# A helical minibinder on a phosphoglycerate mutase: mutations at the interface

The surface covered by this binder is mostly helix, edged by a loop near the target's C-terminal end. It has a greasy patch, a broad scatter of lysines and arginines, and a few glutamates. It belongs to 2,3-bisphosphoglycerate-dependent phosphoglycerate mutase from Pleomorphomonadaceae; enzymes of this name interconvert 3- and 2-phosphoglycerate in glycolysis.

Target sequence: MLDRLVPGEVSKAIRSAVALPMVFIRHGETDWNAALRLQGQTDIPLNDKGRGQARRNGQTLKTHLEDRGIAPSAFRFFASPMARARETMQIVAGELGIDPAAISYDDRLKEITFGTWEGFSMAEIETTRPQEFEPRRADPFNHRPPGGESYADLMARTAHWLAAIDGPAVIVSHGAVSRVFRAILQRIPVEELMELSVPQKRFFAWDGQEGRWI

Starting binder sequence: MIEKIYEEKKKELKETLKRYMDFLETAYKYDIPVPISELREIYDAFMDDLEDAREYAKKTENAEKKLKKLEKYKKIFEEIYKKVKKRSEEYYKQ

A model of the two together, with the target as the first chain:
């Protein structure tokens, strides 16, 4: 699949990158998460519950690394620049004692944009804009909402980011990014993407061969 | 201290449960299919709150009783969730 989405040198670089230990943390809850509203690249901040989720993930990651004798400084820290991801990473970094200046923010880690669908639930789009929704129902991987991105677009930019990492990484990003990231690591068929779990109170720990939710 | 945190997590879980039960029961009652990605979001949000409450319950006195109560909430949620999910999957495969 990746060979059809990215240049061959990117696909080759990913083979080395997937052997690296990685931690993927989805940002904490926003009010739009709670309301099932598509956020995409609309810059909605964490709510109070979301800040608690970020703190829990930071505390759990700290314990996880301590139990394995791993210093947090063994990892580089990357985040989406969006407010909800930025604040999640700042909270996680605080729990780990990581200097905020060491965090790398990358636009390629931003959430998939849903274009004009942002602000509505998927169910509302299906009901009120059925002609726009039907192509997504038929092909969710390749469909682009008006003014938006497809999952294929997202997987390509995520792959470009992944190809550039050269050491263990902690990543704070978004739900759709989590799905494509794990599909690359675990070679999950694209037909299964929409059913992948994207919890906000647990993080995905990848050891180079297997992933676990913690 | 730990009892207070548990009660906060249980309150969060009950609020999430009420919100999504209202949504799912309405969808089921009126035979409204729910997009699979939206069902995944609902399930993950509920399970996040459930597991958080379970973690704190284990640290309290009477943990077994608290865990049993949390399991009742899970059963209530999963009963309607599975019905809506099954019907939605059948709808979207057409």
């Amino acid at each position: 699949m990746l060979d059809r989405l990215v240049p061959g040198e990117v696909s080759k670089a990913i083979r080395s990158a997937v052997a690296l230990p990685m931690v993927f943390i989805r940002h904490g809850e926003t009010d739009w998460n709670a309301a099932l509203r598509l956020q995409g690249q609309t810059d909605i901040p964490l709510n109070d519950k979301g800040r608690g989720q970020a703190r829990r993930n930071g505390q759990t990651l700290k314990t996880h690394l301590e139990d394995r004798g791993i210093a947090p400084s063994a990892f580089r820290f990357f985040a989406s620049p969006m407010a909800r991801a930025r604040e999640t990473m700042q909270i996680v970094a605080g729990e780990l004692g990581i200097d905020p200046a060491a965090i790398s923010y990358d636009d390629r880690l931003k959430e998939i944009t849903f274009g004009t669908w942002e602000g509505f639930s998927m169910a509302e789009i299906e009901t009120t804009r059925p002609q726009e929704f039907e192509p997504r129902r038929a092909d969710p991987f390749n469909h682009r909402p008006p003014g938006g991105e497809s999952y294929a677009d997202l997987m390509a930019r995520t792959a470009h980011w992944l190809a550039a990492i050269d050491g263990p990484a902690v990543i704070v990003s978004h739900g759709a990014v989590s799905r494509v990231f794990r599909a690359i690591l675990q070679r999950i068929p694209v037909e299964e993407l929409m059913e992948l779990s994207v919890p906000q109170k647990r993080f995905f720990a990848w050891d180079g061969q297997e992933g676990r939710w913690i | 201290m730990i009892e207070k945190i548990y009660e906060e997590k249980k309150k969060e879980l009950k609020e999430t449960l009420k919100r999504y039960m209202d949504f799912l029961e309405t969808a089921y009652k009126y035979d409204i299919p729910v997009p699979i990605s939206e069902l995944r979001e609902i399930y993950d949000a509920f399970m996040d709150d459930l597991e958080d409450a379970r973690e704190y319950a284990k640290k309290t006195e009477n943990a077994e009783k608290k865990l049993k109560k949390l399991e009742k909430y899970k059963k209530i949620f999963e009963e309607i969730y599975k019905k809506v999910k099954k019907r939605s999957e059948e709808y979207y495969k057409q």

The binder is a three-helix minibinder, and its second helix made most of the contacts at the start. Acidic residues there faced the target's Arg26, Lys49, Arg56 and Lys201, while the binder's Pro35, at the head of that helix, sat on the target's Met122, Ala123 and Phe133. Each variant was built on the best design so far and replaced it only if predicted to bind better. All structures and outcomes here were computed, and none has been checked by experiment.

1. The first variant was Pro33Ala+Asp44Tyr. Pro33, in the loop before helix 2, only grazed the target's Glu126. Asp44, on helix 2, hydrogen-bonded to the target's Ser197 and, through its side chain, to the backbone of Val198. In the presence of Pro33Ala+Asp44Tyr, predicted binding to the target appeared greatly diminished. Ala33 kept the same slight contact, but Tyr44 only packed against Ser197. Elsewhere, binder residues Tyr20, Arg40 and Asp48 each lost a contact. Replacing a small acid with a bulky aromatic probably cost the hydrogen bonds at position 44, though the pair was not separated.

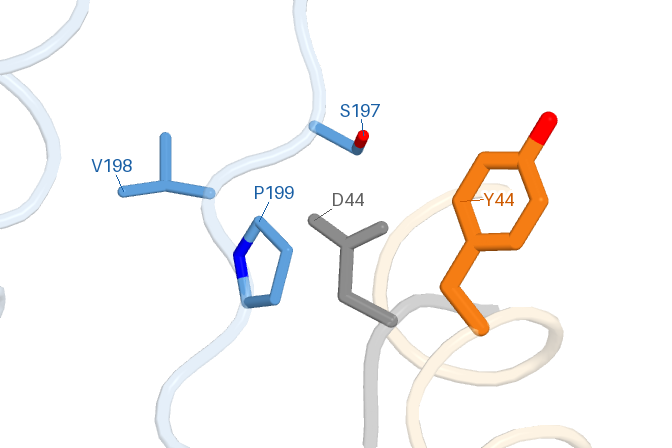
Close-up of Asp44Tyr with target residues Ser197, Val198 and Pro199; the old side chain is gray, the new one orange and the target blue. Here and below, any dashes link polar atoms that lie close in one sampled model; the text counts only contacts that most of the models share.

2. Next came Thr16Asp+Ser37Tyr. Thr16, on helix 1, hydrogen-bonded to the target's Lys49; Ser37, early in helix 2, lay at the margin of Met122, Arg179 and Met194. With Thr16Asp+Ser37Tyr, the binder was predicted to hold the target less firmly. Asp16 formed a salt bridge with Lys49, Tyr37 packed against Leu38 and Met122, and the binder's Asp48 gained a salt bridge with Arg202. However, the binder's Tyr20 lost its contacts with Ala34 and Leu36, which may have outweighed these gains.

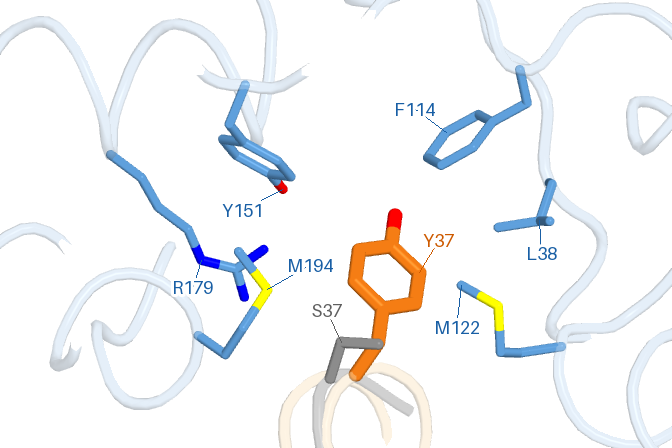
Close-up of Ser37Tyr with target residues Leu38, Phe114, Met122, Tyr151, Arg179 and Met194.

3. Ser37Lys+Glu38Gln altered two neighbors on helix 2. Ser37 had its marginal contacts, whereas Glu38 packed on the target's Leu36, Met122 and Ala123, and its side chain hydrogen-bonded to the backbone of the last two. The variant's predicted affinity showed a large loss. Neither new side chain could be placed with confidence, so there are no new contacts to interpret. A lysine at 37 would bring positive charge toward the target's Arg179, a plausible source of trouble, but Glu38Gln may have contributed as well.

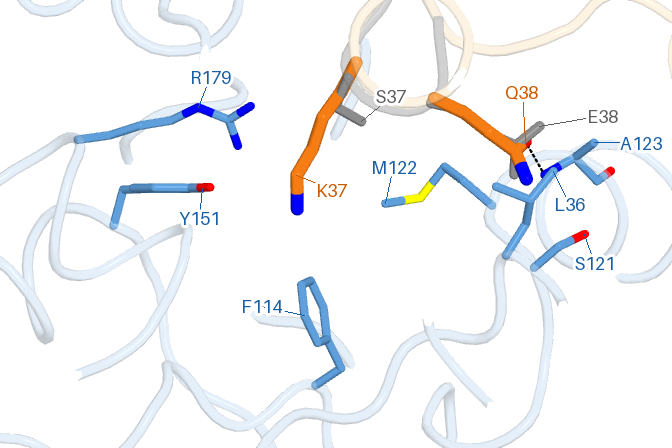
Close-up of Ser37Lys and Glu38Gln with target residues including Leu36, Met122, Ala123 and Arg179.

4. Asp44Gln tested position 44 alone, where the aspartate still bonded to the target's Ser197 and the Val198 backbone. Variant Asp44Gln, modelled against the target, showed a loss in affinity. Gln44 kept a hydrogen bond to Ser197 and packed on Pro199, but no longer bonded to Val198. The binder's Arg40 gained a bond to the Met194 backbone while losing its packing on Leu196 and Ser197, and Asp48 came away from Pro199. Glutamine is longer and uncharged, and was probably a poorer fit for this spot.

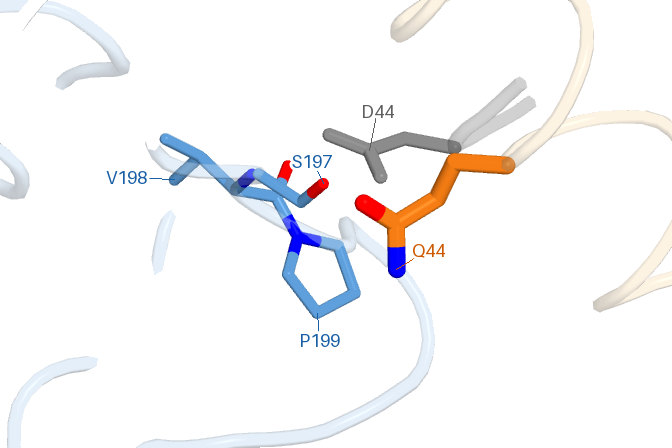
Close-up of Asp44Gln with target residues Ser197, Val198 and Pro199.

5. Arg40Asn+Asp49Gln changed two more helix 2 residues. Arg40 packed on the target's Leu196 and Ser197, with its side chain bonded to the backbone of Glu195; Asp49 formed salt bridges with Lys49 and Lys201. In the presence of Arg40Asn+Asp49Gln, binding was predicted to be much diminished. The new side chains had no reliable position in the model. Uncharged Gln49 could not have maintained the salt bridges, which is a likely part of the loss, although the share due to Arg40Asn is unknown.

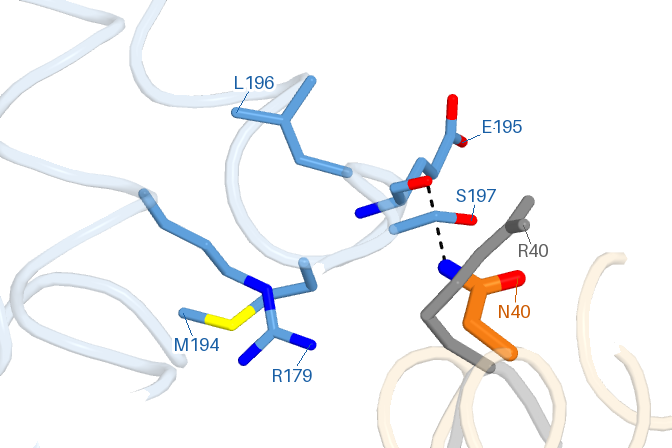
Close-up of Arg40Asn with target residues Arg179, Met194, Glu195, Leu196 and Ser197.

6. Glu12Leu+Tyr20Ile moved to helix 1. Glu12 formed a salt bridge with the target's Lys201; Tyr20 packed on Leu36 and hydrogen-bonded to the Ala34 backbone. With Glu12Leu+Tyr20Ile, the binder was predicted to hold the target far less firmly. Neither replacement made a steady contact. The binder's Asp48 also lost several contacts around Pro199 to Lys201, only partly offset by a new backbone bond to Lys201 and one from Tyr91 to Glu126. The likely reason is that leucine lacks the charge, and isoleucine the aromatic ring, of the residue it replaced.

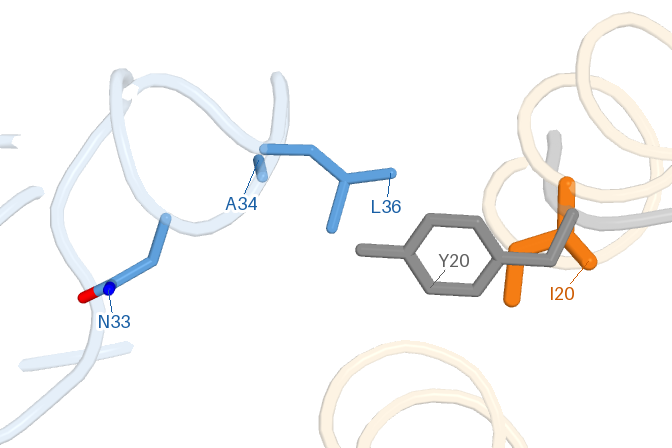
Close-up of Tyr20Ile with target residues Asn33, Ala34 and Leu36.

7. Ser37Glu returned to position 37 as a single mutation, with the serine still only skirting the target's Met122, Arg179 and Met194. The variant was predicted to gain affinity, and it became the best design so far. Glu37 packed on Met122 and Met194 and formed a salt bridge with the target's Arg136. A negative charge probably suits this arginine-rich corner.

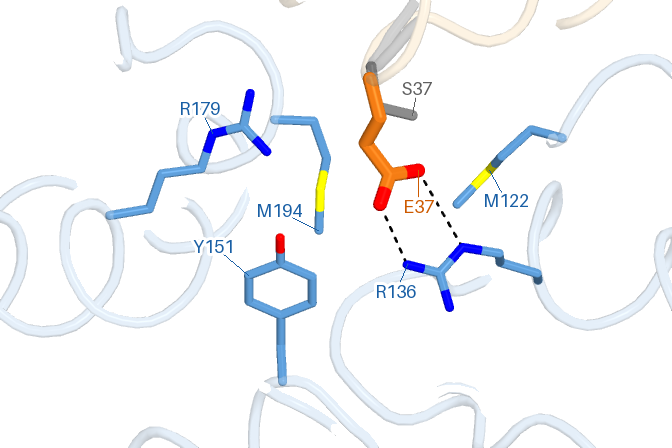
Close-up of Ser37Glu with target residues Met122, Arg136, Tyr151, Arg179 and Met194.

8. Ala45His+Gln94Arg altered two residues with little role at the interface: Ala45, on helix 2, had no steady contact, and Gln94, at the C-terminus, only brushed the target's Arg137. Variant Ala45His+Gln94Arg, modelled against the target, showed a loss in affinity. His45 hydrogen-bonded to the target's Glu29, while Arg94 touched nothing steadily. Meanwhile, the binder's Thr16, Phe23 and Asp48 lost contacts with Lys49, Leu36 and the Lys201 backbone, respectively. One new bond probably did not repay those losses.

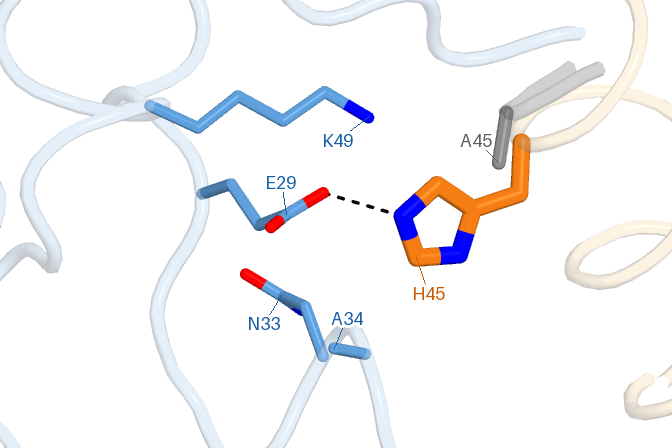
Close-up of Ala45His with target residues Glu29, Asn33, Ala34 and Lys49.

9. Pro35Asn+Glu55Asp paired the head of helix 2 with a residue farther along it. Pro35 packed on the target's Met122 and Phe133, and Glu55 formed salt bridges with Arg56 and Arg202. In the presence of Pro35Asn+Glu55Asp, predicted binding appeared essentially unaffected, so the best design so far stayed in place. Asn35 kept only Met122 and Asp55 only Arg56, while the binder's Ile36 and Glu37 each lost a packing contact. The contacts alone do not explain why these losses cost so little.

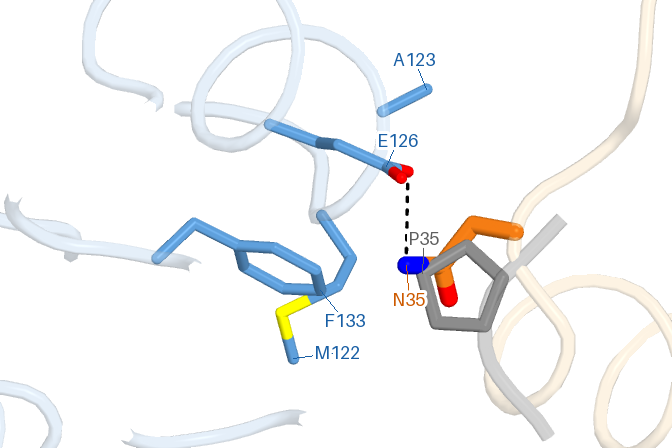
Close-up of Pro35Asn with target residues Met122, Ala123, Glu126 and Phe133.

10. Pro35Ala+Arg40Gln revisited two positions. Pro35 still packed on the target's Met122 and Phe133, and Arg40 on Leu196 and Ser197, with its side chain bonded to the Glu195 backbone. With Pro35Ala+Arg40Gln, the binder was predicted to hold the target more firmly, and both mutations were carried forward. Ala35 kept Met122 but not Phe133. Gln40 packed on Glu195, Leu196 and Ser197 and hydrogen-bonded to Ser197, and the binder's Tyr91 packed on Arg137. A neutral, polar glutamine may suit the Ser197 loop well, but the two mutations were not tested apart.

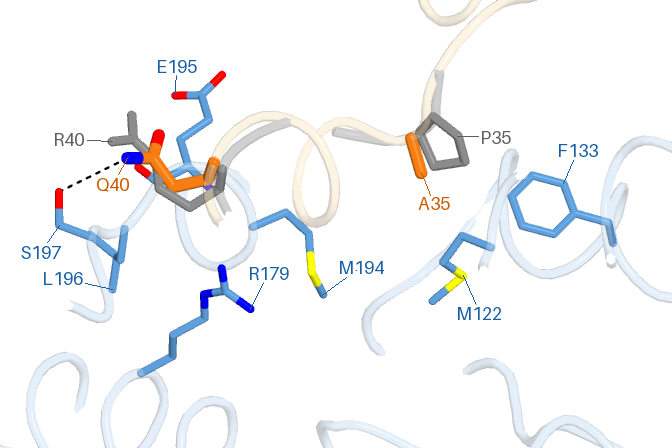
Close-up of Pro35Ala and Arg40Gln with target residues including Met122, Phe133, Glu195, Leu196 and Ser197.

11. Lys29Arg+Met47Gln changed one residue on helix 1 and one on helix 2, neither in steady contact with the target. The variant's predicted affinity was at parity with the best design so far, which was kept. The new side chains made no steady contacts either, which probably explains the small effect.

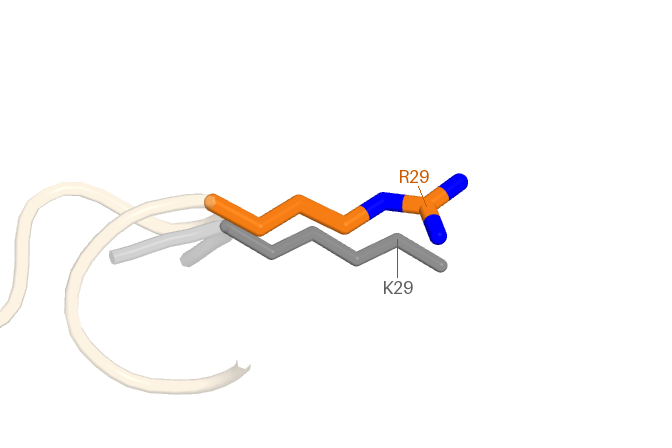
Close-up of Lys29Arg, with no target residue close enough to be drawn.

12. Lys29Arg+Asp44Asn combined that same helix 1 mutation with another at position 44. Lys29 touched nothing, while Asp44 bonded to the target's Ser197 and the Val198 backbone and packed on both residues. Variant Lys29Arg+Asp44Asn, modelled against the target, showed a loss in affinity. Asn44 kept only the bond to Ser197. The binder's Gln40 exchanged its Ser197 bond and Leu196 packing for a bond to the Glu195 backbone, and Asp48 gained a backbone bond to Lys201. Asparagine is close to aspartate in size, so the missing negative charge is a likely cause.

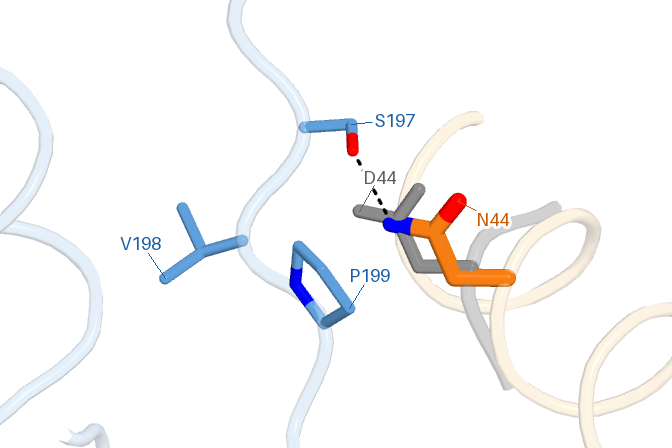
Close-up of Asp44Asn with target residues Ser197, Val198 and Pro199.

13. Tyr20Phe+Tyr92Phe removed two hydroxyl groups. Tyr20 packed on the target's Leu36; Tyr92, on helix 3, packed on Phe133 and Arg137 and hydrogen-bonded to Glu126. In the presence of Tyr20Phe+Tyr92Phe, predicted binding appeared about unchanged, and the tyrosines stayed. Both phenylalanines kept the packing, though the bond to Glu126 was gone. The binder's Pro33 now packed on Glu126, and its Asp52 gained a salt bridge with Arg56. The aromatic rings probably matter more here than the hydroxyls.

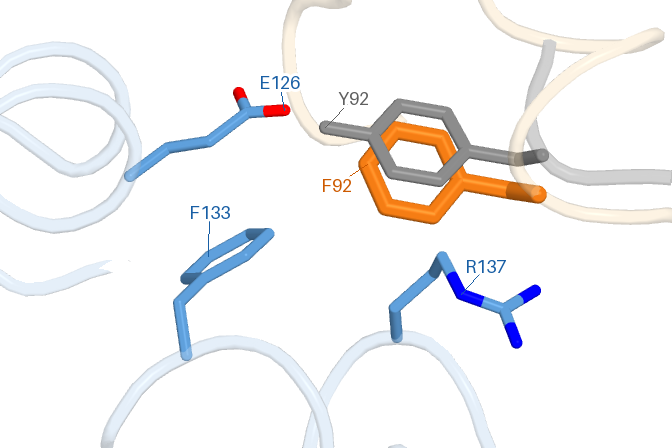
Close-up of Tyr92Phe with target residues Glu126, Phe133 and Arg137.

14. Thr16Asp+Tyr92Glu revisited both outer helices. Thr16 hydrogen-bonded to the target's Lys49, and Tyr92 held its place against Glu126, Phe133 and Arg137. With Thr16Asp+Tyr92Glu, the binder was predicted to hold the target less firmly. Asp16 gained a salt bridge with Lys49, but Glu92 only skimmed Arg137, and the binder's Tyr20 lost Leu36. Glutamate has no ring to pack on Phe133, a probable contributor to the loss.

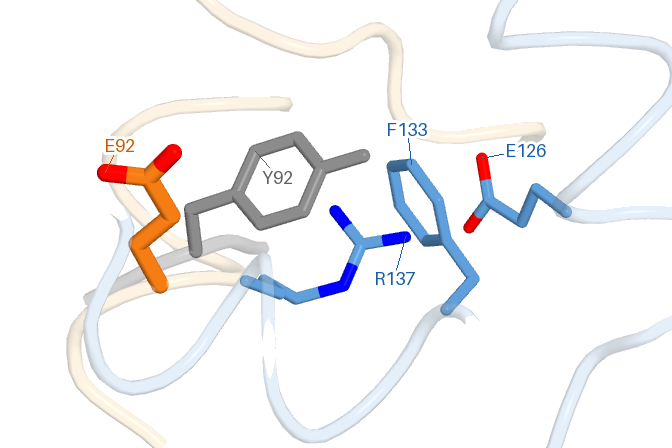
Close-up of Tyr92Glu with target residues Glu126, Phe133 and Arg137.

15. Ala35Asn tested position 35 alone, where the alanine packed on the target's Met122. The variant was predicted to lose affinity. Asn35 still packed on Met122. The binder's Glu37 gained a hydrogen bond to Tyr151 and a salt bridge with Arg179, but Ile36 lost Met194, and Tyr92 exchanged Phe133 for Glu126. With gains and losses so mixed, the contacts do not clearly account for the result.

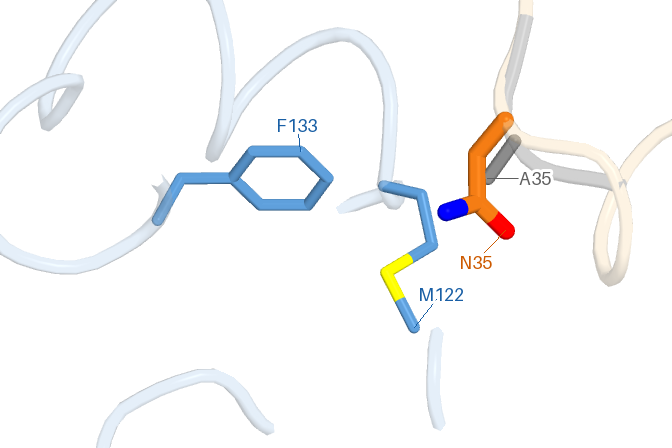
Close-up of Ala35Asn with target residues Met122 and Phe133.

16. Glu51Asp+Asp52Glu swapped the lengths of two adjacent acids on helix 2. Glu51 had no steady contact; Asp52 packed on the target's Lys201 and formed a salt bridge with it. Variant Glu51Asp+Asp52Glu, modelled against the target, showed a gain in affinity and became the best design so far. Glu52 packed on and formed salt bridges with both Arg56 and Lys201, while Asp51 came just within reach of Arg202. The longer acid at 52 probably bridges the two basic residues better, though Glu51Asp was not tested separately.

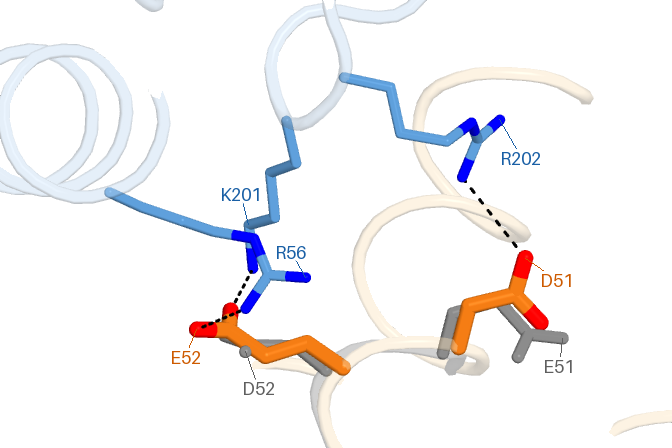
Close-up of Glu51Asp and Asp52Glu with target residues Arg56, Lys201 and Arg202.

This last variant was the best overall, with a large predicted improvement over the start. It carried Pro35Ala, Ser37Glu, Arg40Gln, Glu51Asp and Asp52Glu.

Final binder sequence: MIEKIYEEKKKELKETLKRYMDFLETAYKYDIPVAIEELQEIYDAFMDDLDEAREYAKKTENAEKKLKKLEKYKKIFEEIYKKVKKRSEEYYKQ

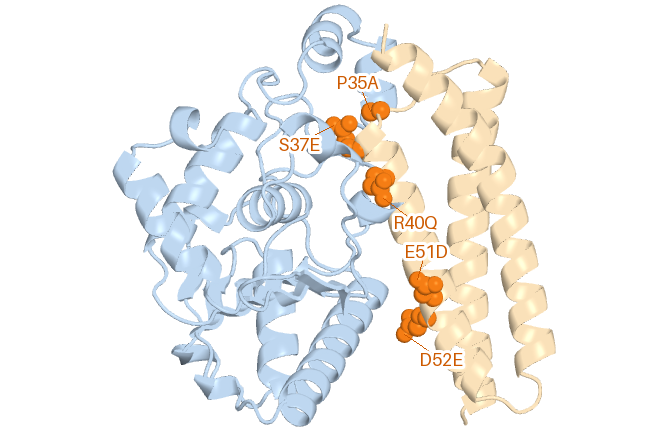
The whole final complex, with the target in pale blue, the binder in pale orange and the side chains that differ from the start as orange spheres.

What this target wants, according to the predictions, is an acidic second helix flanked by aromatic residues. Asp44 is the clearest requirement: tyrosine, glutamine and asparagine were all predicted to be worse, so a short acid is favored beside Ser197 and Val198. At 37, glutamate is favored near Arg136; tyrosine and lysine fared worse, though each came with another mutation. Acids at 12, 49 and 52 face the basic residues Lys49, Arg56 and Lys201, with the longer glutamate apparently preferred at 52. Removing the charge at 12 or 49 accompanied large predicted losses, but always alongside a second change.

Positions 20 and 92 appear to need aromatic rings, against Leu36 and Phe133 respectively; phenylalanine seemed to serve as well as tyrosine. Small alanine is favored over asparagine at 35, and glutamine looks suitable at 40, with less certainty because it arrived together with Pro35Ala. Thr16 is best left alone, since aspartate there appeared only in weaker variants, despite its salt bridge with Lys49. The predictions advise against giving up the acids that face the basic patch, putting lysine at 37, or judging a mutation by one new contact without checking what its neighbors lose.